The target is a DUF1877 domain-containing protein from Actinomycetes.

Target sequence: MGIRYYAYAFDSDQTEKALADPLTVIGSDPLADALGLEPGFTHGVTDFRQSLPERDFLYLDKAWQHLQRLTARRSSGAGARAAYRMFEGQVTNTDGGFTWRPWVRALPPHEVEPIARDLETISDADIEAGLGGFCSSSQSLESELAYATQFLHRARDFADAVASEGRGFAYMIG

Starting minibinder: MKTFKELFEEMLKEAKKEEGPAARVLIKLAEKGLASLDNEEEKKKVIALIEKVIDYLYDYFENSPLGKILKEFKELIKKQ

Structure prediction before any mutation:
């Protein structure tokens, strides 16, 4: 299950377009953007490179699943965190489960602000508590915590930057 | 034993059934591979790039028909 997460910031004047169709603000080749494959190899063969500045792009690898669980509705009576809005989603299985359709969502600028504020309040202890129920050993837990924490910080920095500039973003899980 | 041409053709056919970002990269690579069959220098460059991408995407495709093709690709590369 190598499903990955990609996000693209957009300026506020693109909001109506993005909400109508998130694919209009998502890069045409998100994995190529994430990989930053060697353009020097590509003198007439292929050209894998990021399509936009690094600050306008977020790649969470497979860590989005941890962040989704961390931000989702807690035990009875607890609602989801505001940050769940940026991690919510699931691919749709097709053709007997061997293929799947990506999930896409655009978030307008006014939704990014509470997401950014919420991400700032998630502590390392919150991550540990959120993941502790899934790990059978302390070594496995430590590895999963380091992985989830690294990408939480990337998501936080991205959302903070987007919010500070009054922008939205769109994401793809696929 | 399949040739690189046959494997590029199979990869392109199977990747076109997929909707995700990983398949888009493989479509691009297969098309470049097919376009470069008559240029050994370009063919070698495309094959080397495909090997890097297969290693990165192994867990995405490992239990699918496309994963089988990618494994056959790696085997053929080793026999050169």
């Amino acid at each position: 299950m190598g499903i990955r997460y990609y996000a693209y910031a957009f300026d506020s004047d693109q909001t109506e377009k993005a909400l109508a169709d998130p694919l209009t603000v998502i890069g045409s080749d998100p994995l190529a953007d994430a990989l930053g494959l060697e353009p020097g190899f590509t003198h007439g063969v292929t050209d894998f490179r990021q399509s936009l500045p690094e600050r306008d792009f977020l790649y969470l690898d497979k860590a989005w699943q941890h962040l989704q669980r961390l931000t989702a509705r807690r035990s009875s009576g607890a609602g989801a965190r505001a940050a769940y809005r940026m991690f919510e989603g699931q691919v749709t299985n097709t053709d007997g489960g061997f293929t799947w359709r990506p999930w896409v969502r655009a978030l307008p600028p006014h939704e990014v602000e509470p997401i950014a504020r919420d991400l700032e309040t998630i502590s390392d202890a919150d991550i540990e508590a959120g993941l502790g129920g899934f790990c059978s050993s302390s070594q496995s837990l430590e590895s999963e915590l380091a992985y989830a924490t690294q990408f939480l910080h990337r998501a936080r920095d991205f959302a903070d930057a987007v919010a500070s500039e009054g922008r939205g973003f769109a994401y793809m899980i696929g | 034993m399949k040739t690189f041409k046959e494997l590029f053709e199979e990869m392109l056919k199977e990747a076109k059934k997929e909707e995700g970002p990983a398949a888009r990269v493989l479509i691009k690579l297969a098309e470049k591979g097919l376009a470069s069959l008559d240029n050994e220098e370009e063919k070698k460059k495309v094959i080397a790039l495909i090997e890097k991408v297969i290693d990165y995407l192994y867990d995405y495709f490992e239990n699918s028909p496309l994963g089988k093709i990618l494994k056959e690709f790696k085997e053929l590369i080793k026999k050169q």

All structures and binding effects here are computed predictions, and it would take experiments to confirm them.

Is Y60F+L66A an upgrade? The binder's loop residue Tyr60 rests against the target's Gly2, Trp100 and Gly174, while its Leu66 has no lasting contact. No, it is a predicted downgrade, so the starting design stays. Phe60 keeps target Gly2 but trades the others for Arg4 and Leu31. The missing hydroxyl may matter, though shrinking Leu66 could also loosen the binder's fold.

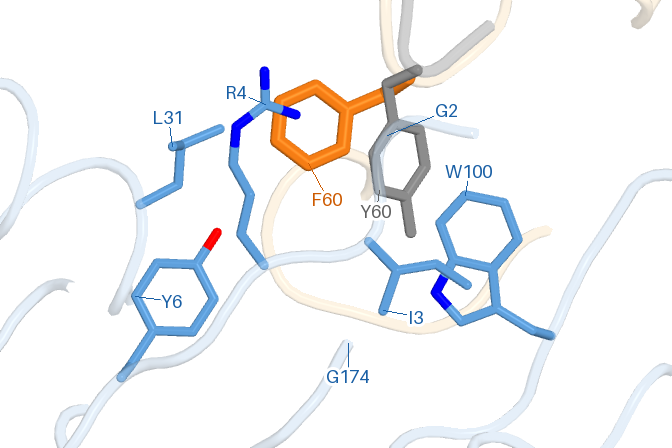
Y60F near target Gly2, Arg4, Leu31 and Trp100, with the old side chain gray, the new one orange and target residues blue. Only one of the repeated predictions is pictured each time, with dashes for its possible hydrogen bonds; only those that persist from model to model count as bonds in the text.

Does K43L+L76K, which changes two helix positions with no stable hold on the target, impair predicted binding? No, it improves it, and this variant becomes the current lead. Neither new residue engages the target, although target Phe41 now meets binder Lys28 instead of Val46. The contacts offer no clear explanation.

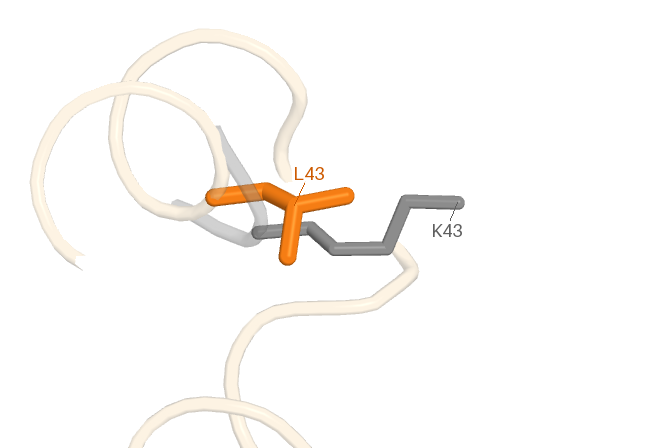
K43L, with no target residue near enough to draw.

What does V25A+Y56F+D59R do to affinity? Binder Val25 touches target Leu31 and Ala32, Tyr56 hydrogen-bonds to target Tyr59, and Asp59 forms a salt bridge with target Lys62. Predicted affinity falls sharply, and no reliable binding pose emerges. Lost bulk, a lost hydroxyl or a positive charge facing Lys62 could each be responsible.

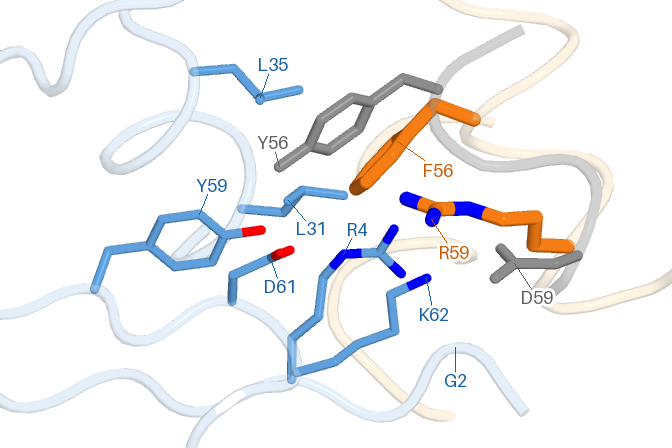
Y56F and D59R, overlaid on the earlier pose near target Arg4, Tyr59 and Lys62.

Is V25I+L49Y an upgrade? Val25 sits against target Leu31 and Ala32, and Leu49 against target Leu37 and Phe41. No, it is modelled as a major downgrade. Ile25 meets target Asp29, Leu31 and Phe48, and Tyr49 adds target Thr42, but binder Lys28 and Tyr56 lose Phe41 and Phe48, respectively. The larger side chains may crowd their neighbors out.

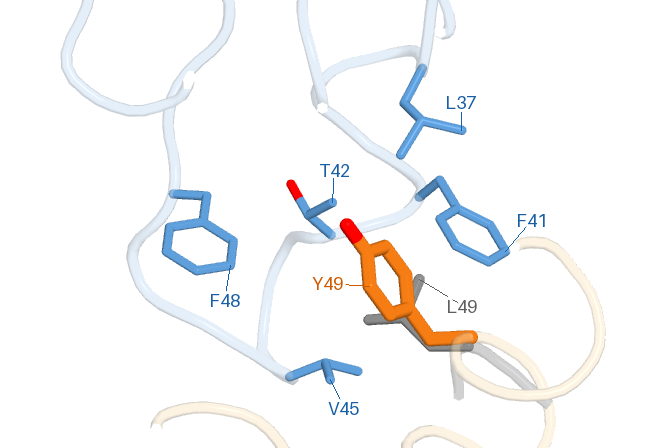
L49Y near target Leu37, Phe41 and Thr42, with the old binder overlaid on the new pose.

Does E19S+S36R impair binding? In a binder loop, Glu19 pairs with target Arg101, while Ser36 on helix 2 has no regular partner. Yes, predicted binding is badly impaired, with no convincing pose. Serine cannot supply the salt bridge, a plausible cause, though Arg36 may contribute.

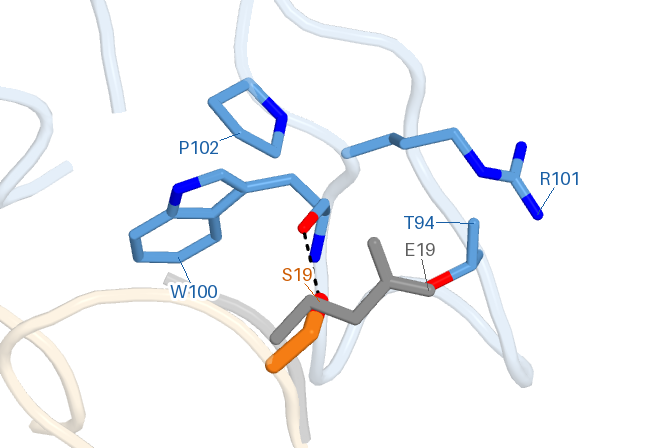
E19S beside target Trp100, Arg101 and Pro102.

What does E18N+Y60Q+F61Y do to affinity? Among these loop residues, Glu18 touches target Thr99, Tyr60 touches target Gly2 and Trp100, and Phe61 has no consistent contact. Computed affinity is about the same, and the current lead stands. Asn18 and Gln60 keep those partners, Gln60 hydrogen-bonds to target Arg4 and the Gly2 backbone, and Tyr61 stays unengaged. Polar contacts may make up for the lost ring.

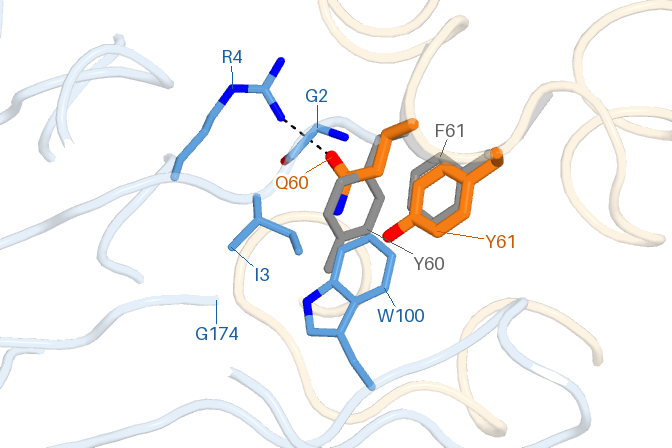
Y60Q and F61Y near target Gly2, Arg4 and Trp100.

Is E18F+D59E an upgrade, given that Glu18 lies against target Thr99 and Asp59 pairs with target Lys62? No, the prediction is a steep downgrade. Phe18 still touches Thr99, and Glu59 pairs with both Arg4 and Lys62 of the target. However, binder Tyr56 loses its backbone hydrogen bond to Arg4, and Leu57 leaves target Leu31. Perhaps the longer acid displaces the end of helix 3.

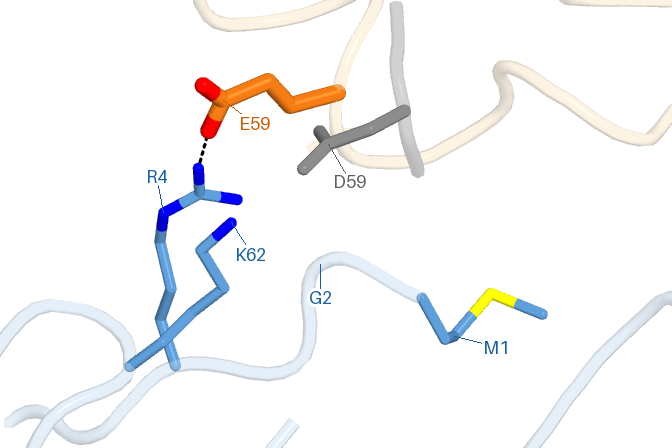
D59E with target Met1, Gly2, Arg4 and Lys62.

Does K28R+L29K+D59Y impair binding? Binder Lys28 and Leu29 lean on target Phe41, with salt bridges running from Lys28 to target Asp29 and from Asp59 to target Lys62. Yes, modelled binding suffers greatly, and the binder cannot be placed reliably. Putting a charge against Phe41 and removing the loop's acid are both likely costs.

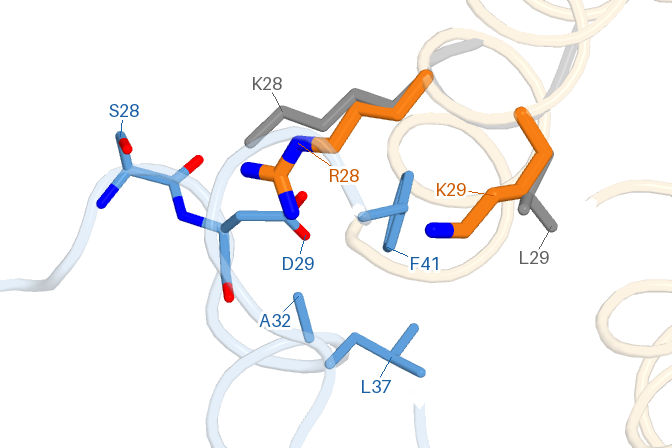
K28R and L29K, overlaid on the earlier pose near target Asp29, Leu37 and Phe41.

What does L57P+P65S do to affinity? Leu57 contacts target Leu31, and Pro65 contacts target Phe98. It reduces predicted affinity. Neither replacement holds on to the target, and binder Tyr56 loses its grip on target Arg4 and Phe48, although binder Asn63 picks up Phe98. Proline lacks a backbone amide hydrogen and may distort helix 3 at position 57.

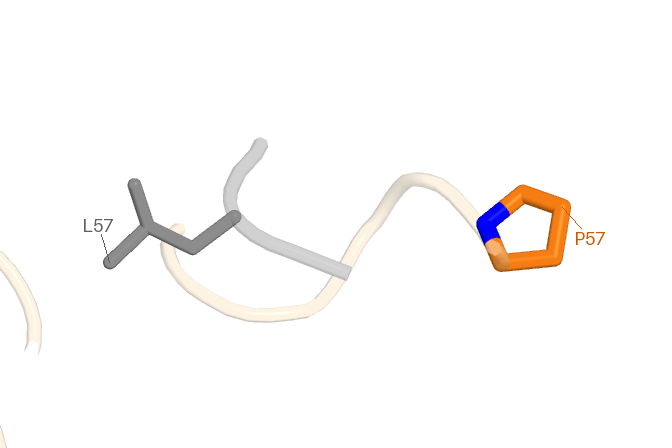
L57P, with the old binder overlaid on the new pose and no target residue near enough to draw.

Is E18N+R24T+F61Y an upgrade? Glu18 touches target Thr99, Arg24 hydrogen-bonds to the backbone of target Ser28, and Phe61 has no settled partner. Yes, it is a predicted upgrade and becomes the current lead. Asn18 keeps Thr99, Thr24 meets target Asp29, and Tyr61 reaches target Trp100. E18N and F61Y brought no gain alongside Y60Q, so the benefit may depend on Thr24, on keeping Tyr60, or on both.

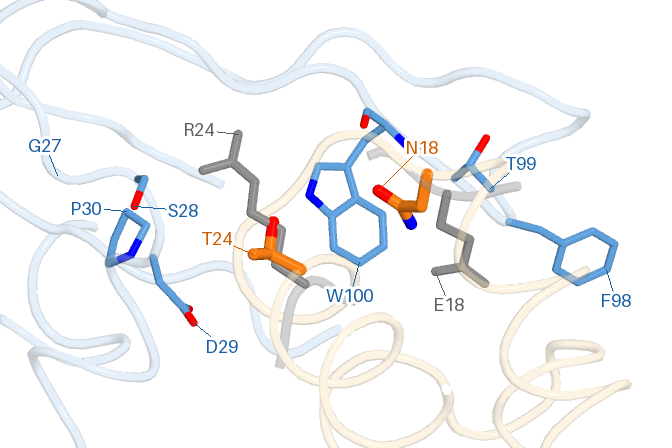
R24T and E18N near target Ser28, Asp29 and Thr99.

Does K28D+Y60R impair binding? Lys28 pairs with target Asp29, while Tyr60 now nestles among target Gly2, Arg4, Leu31 and Trp100 and hydrogen-bonds to target Tyr6. Yes, binding is expected to be far weaker, with no dependable pose. Both mutations may bring like charges together: Asp28 near target Asp29, and Arg60 near target Arg4.

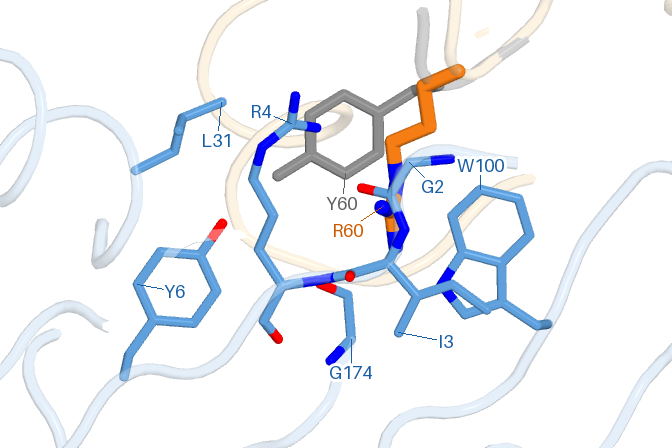
Y60R, overlaid on the earlier pose near target Arg4, Tyr6 and Trp100.

What does P21S+D59P do to affinity? Pro21, on helix 2, fits among target Tyr6, Pro30, Leu31, Met172 and Gly174. Asp59 pairs with target Arg4 and Lys62 and bonds backbone to backbone with target Gly2. Computed affinity drops steeply, leaving the pose unresolved. Serine probably suits the largely nonpolar pocket poorly, while Pro59 removes a charge and constrains the loop.

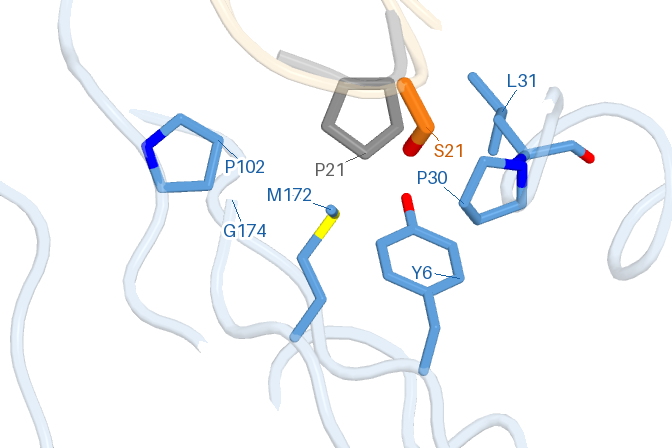
P21S, overlaid on the earlier pose near target Tyr6, Pro30 and Met172.

Is E19K+P21W an upgrade, with Glu19 lying against target Arg101 and Pro21 filling that same pocket? No, it is a large computed downgrade, and no trustworthy complex forms. Tryptophan may be too big for the pocket, and Lys19 may repel Arg101.

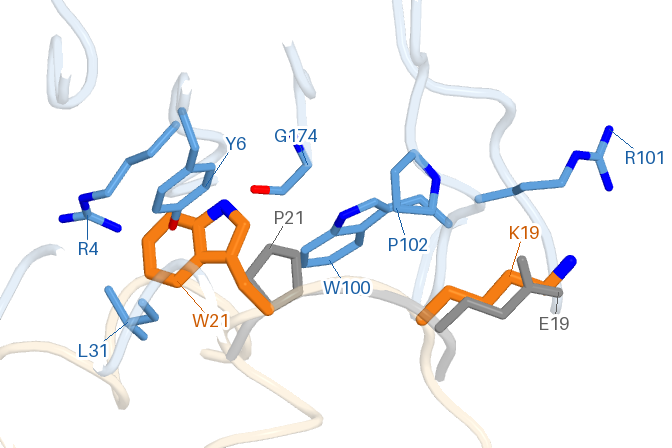
P21W and E19K, overlaid on the earlier pose near target Tyr6, Leu31 and Arg101.

Does P21I+L57W impair binding? Pro21 occupies the pocket by target Tyr6, whereas Leu57 only grazes target Leu31. Yes, predicted binding is severely impaired, and the binder's placement is uncertain. Being nonpolar may not be enough at position 21, though bulky Trp57 could also be to blame.

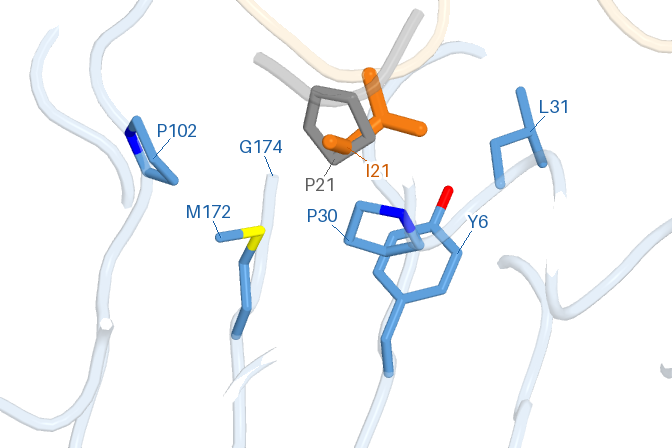
P21I among target Tyr6, Pro30, Leu31 and Met172.

What does K52Y+P65L do to affinity? Lys52, on helix 3, brushes target Val45 and Phe48, and Pro65 rests on target Phe98. It greatly reduces modelled affinity. Tyr52 touches target Thr46 and hydrogen-bonds to its backbone, but Leu65 loses Phe98. That loss may outweigh the new bond.

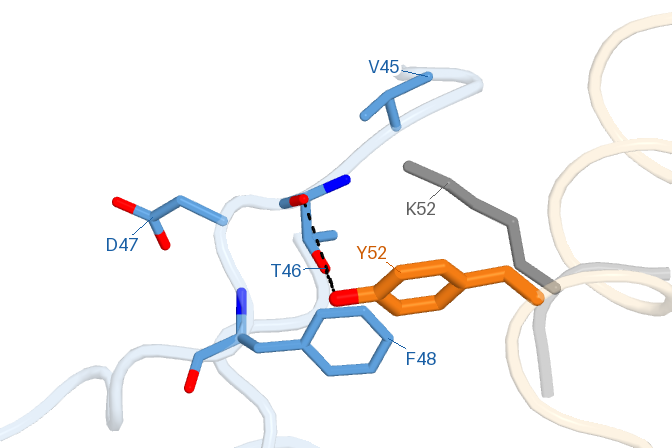
K52Y beside target Val45, Thr46 and Phe48.

Is K52L+D59A an upgrade? Lys52 skims target Val45 and Phe48, while Asp59 holds target Gly2, Arg4 and Lys62. No, it is predicted to be a big downgrade. Leu52 finds target His43, but Ala59 makes only glancing contact, and binder Val25 and Leu49 lose target Leu37 and Phe41, respectively. The missing salt bridges are a likely cause.

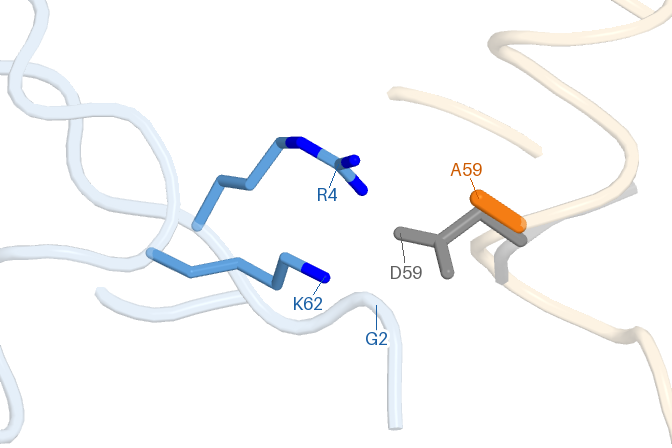
D59A with target Gly2, Arg4 and Lys62.

Does I27K+Y61E impair binding? Ile27, on helix 2, has no persistent contact, and Tyr61 lies against target Trp100. No, predicted binding improves, making this the current lead. Lys27 stays unengaged and Glu61 just brushes target Met1. Elsewhere, binder Ala22, Val25 and Tyr56 gain packing against target Met1, Ala32 and Tyr59, respectively, while the loop lets go of target Gly2. The binder may settle differently, but neither mutation can be credited alone.

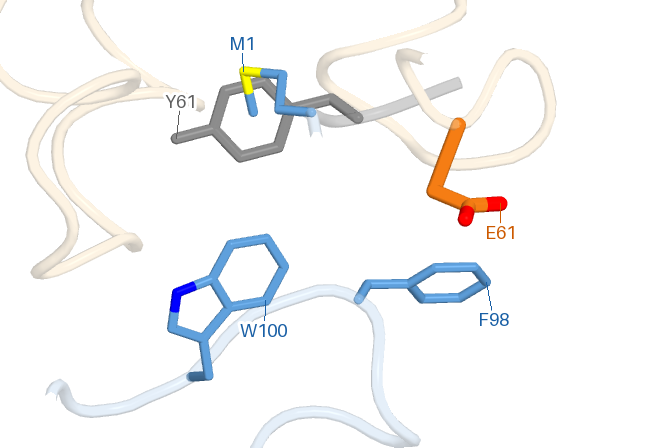
Y61E near target Met1, Phe98 and Trp100.

What does K28V+Y58D do to affinity? Lys28 pairs with target Asp29 and touches target Phe41, and Tyr58 hydrogen-bonds to target Lys62. It lowers expected affinity, so the current lead stays. Val28 keeps only Phe41, and Asp58 scarcely reaches Lys62. Both replacements are shorter, and the lost polar links probably account for the decline.

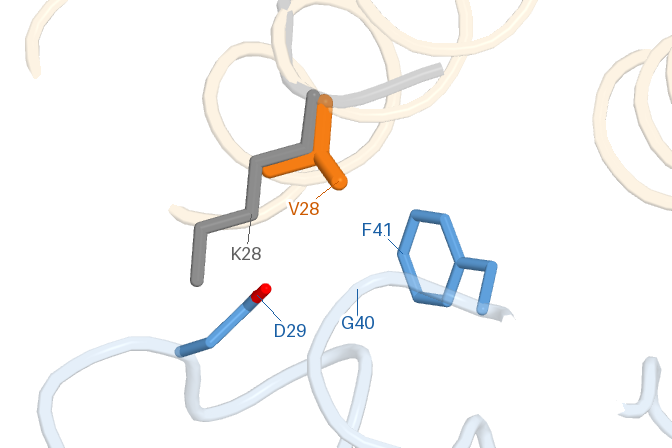
K28V beside target Asp29, Gly40 and Phe41.

The best design overall carries E18N+R24T+I27K+K43L+F61E+L76K and is predicted to bind far better than the starting minibinder, with a confidently modelled interface.

Final sequence: MKTFKELFEEMLKEAKKNEGPAATVLKKLAEKGLASLDNEEELKKVIALIEKVIDYLYDYEENSPLGKILKEFKEKIKKQ

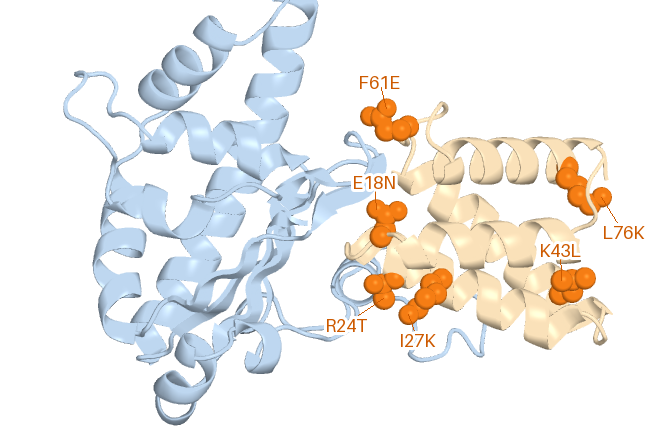
The final complex, with the target pale blue, the binder pale orange and side chains that differ from the start as orange spheres.

So what does this target want? Mutations always come in groups here, so the role of each position is an inference. The predictions most consistently favor a compact proline at binder position 21, against target Tyr6, Pro30, Met172 and Gly174, and aspartate at 59, facing target Lys62. Every variant that replaces either fares far worse, even one with glutamate at 59.

Around these, the predictions favor modest nonpolar side chains: Val25 against target Leu31, Ala32 and Leu37, Leu29 and Leu49 against target Phe41, and Pro65 against target Phe98. They also favor matched polar partners: Glu19 by target Arg101, Lys28 with target Asp29, Lys52 with the backbone of target Thr46, Tyr56 with target Tyr59, and Tyr58 with target Lys62. Position 60 keeps its tyrosine, though glutamine appears tolerable.

The changes to avoid are charge reversals at the paired sites, extra bulk at 21, 25 or 49, and proline in helix 3. The predicted gains come from the edges of the interface and from positions outside it, with the central side chains left in place.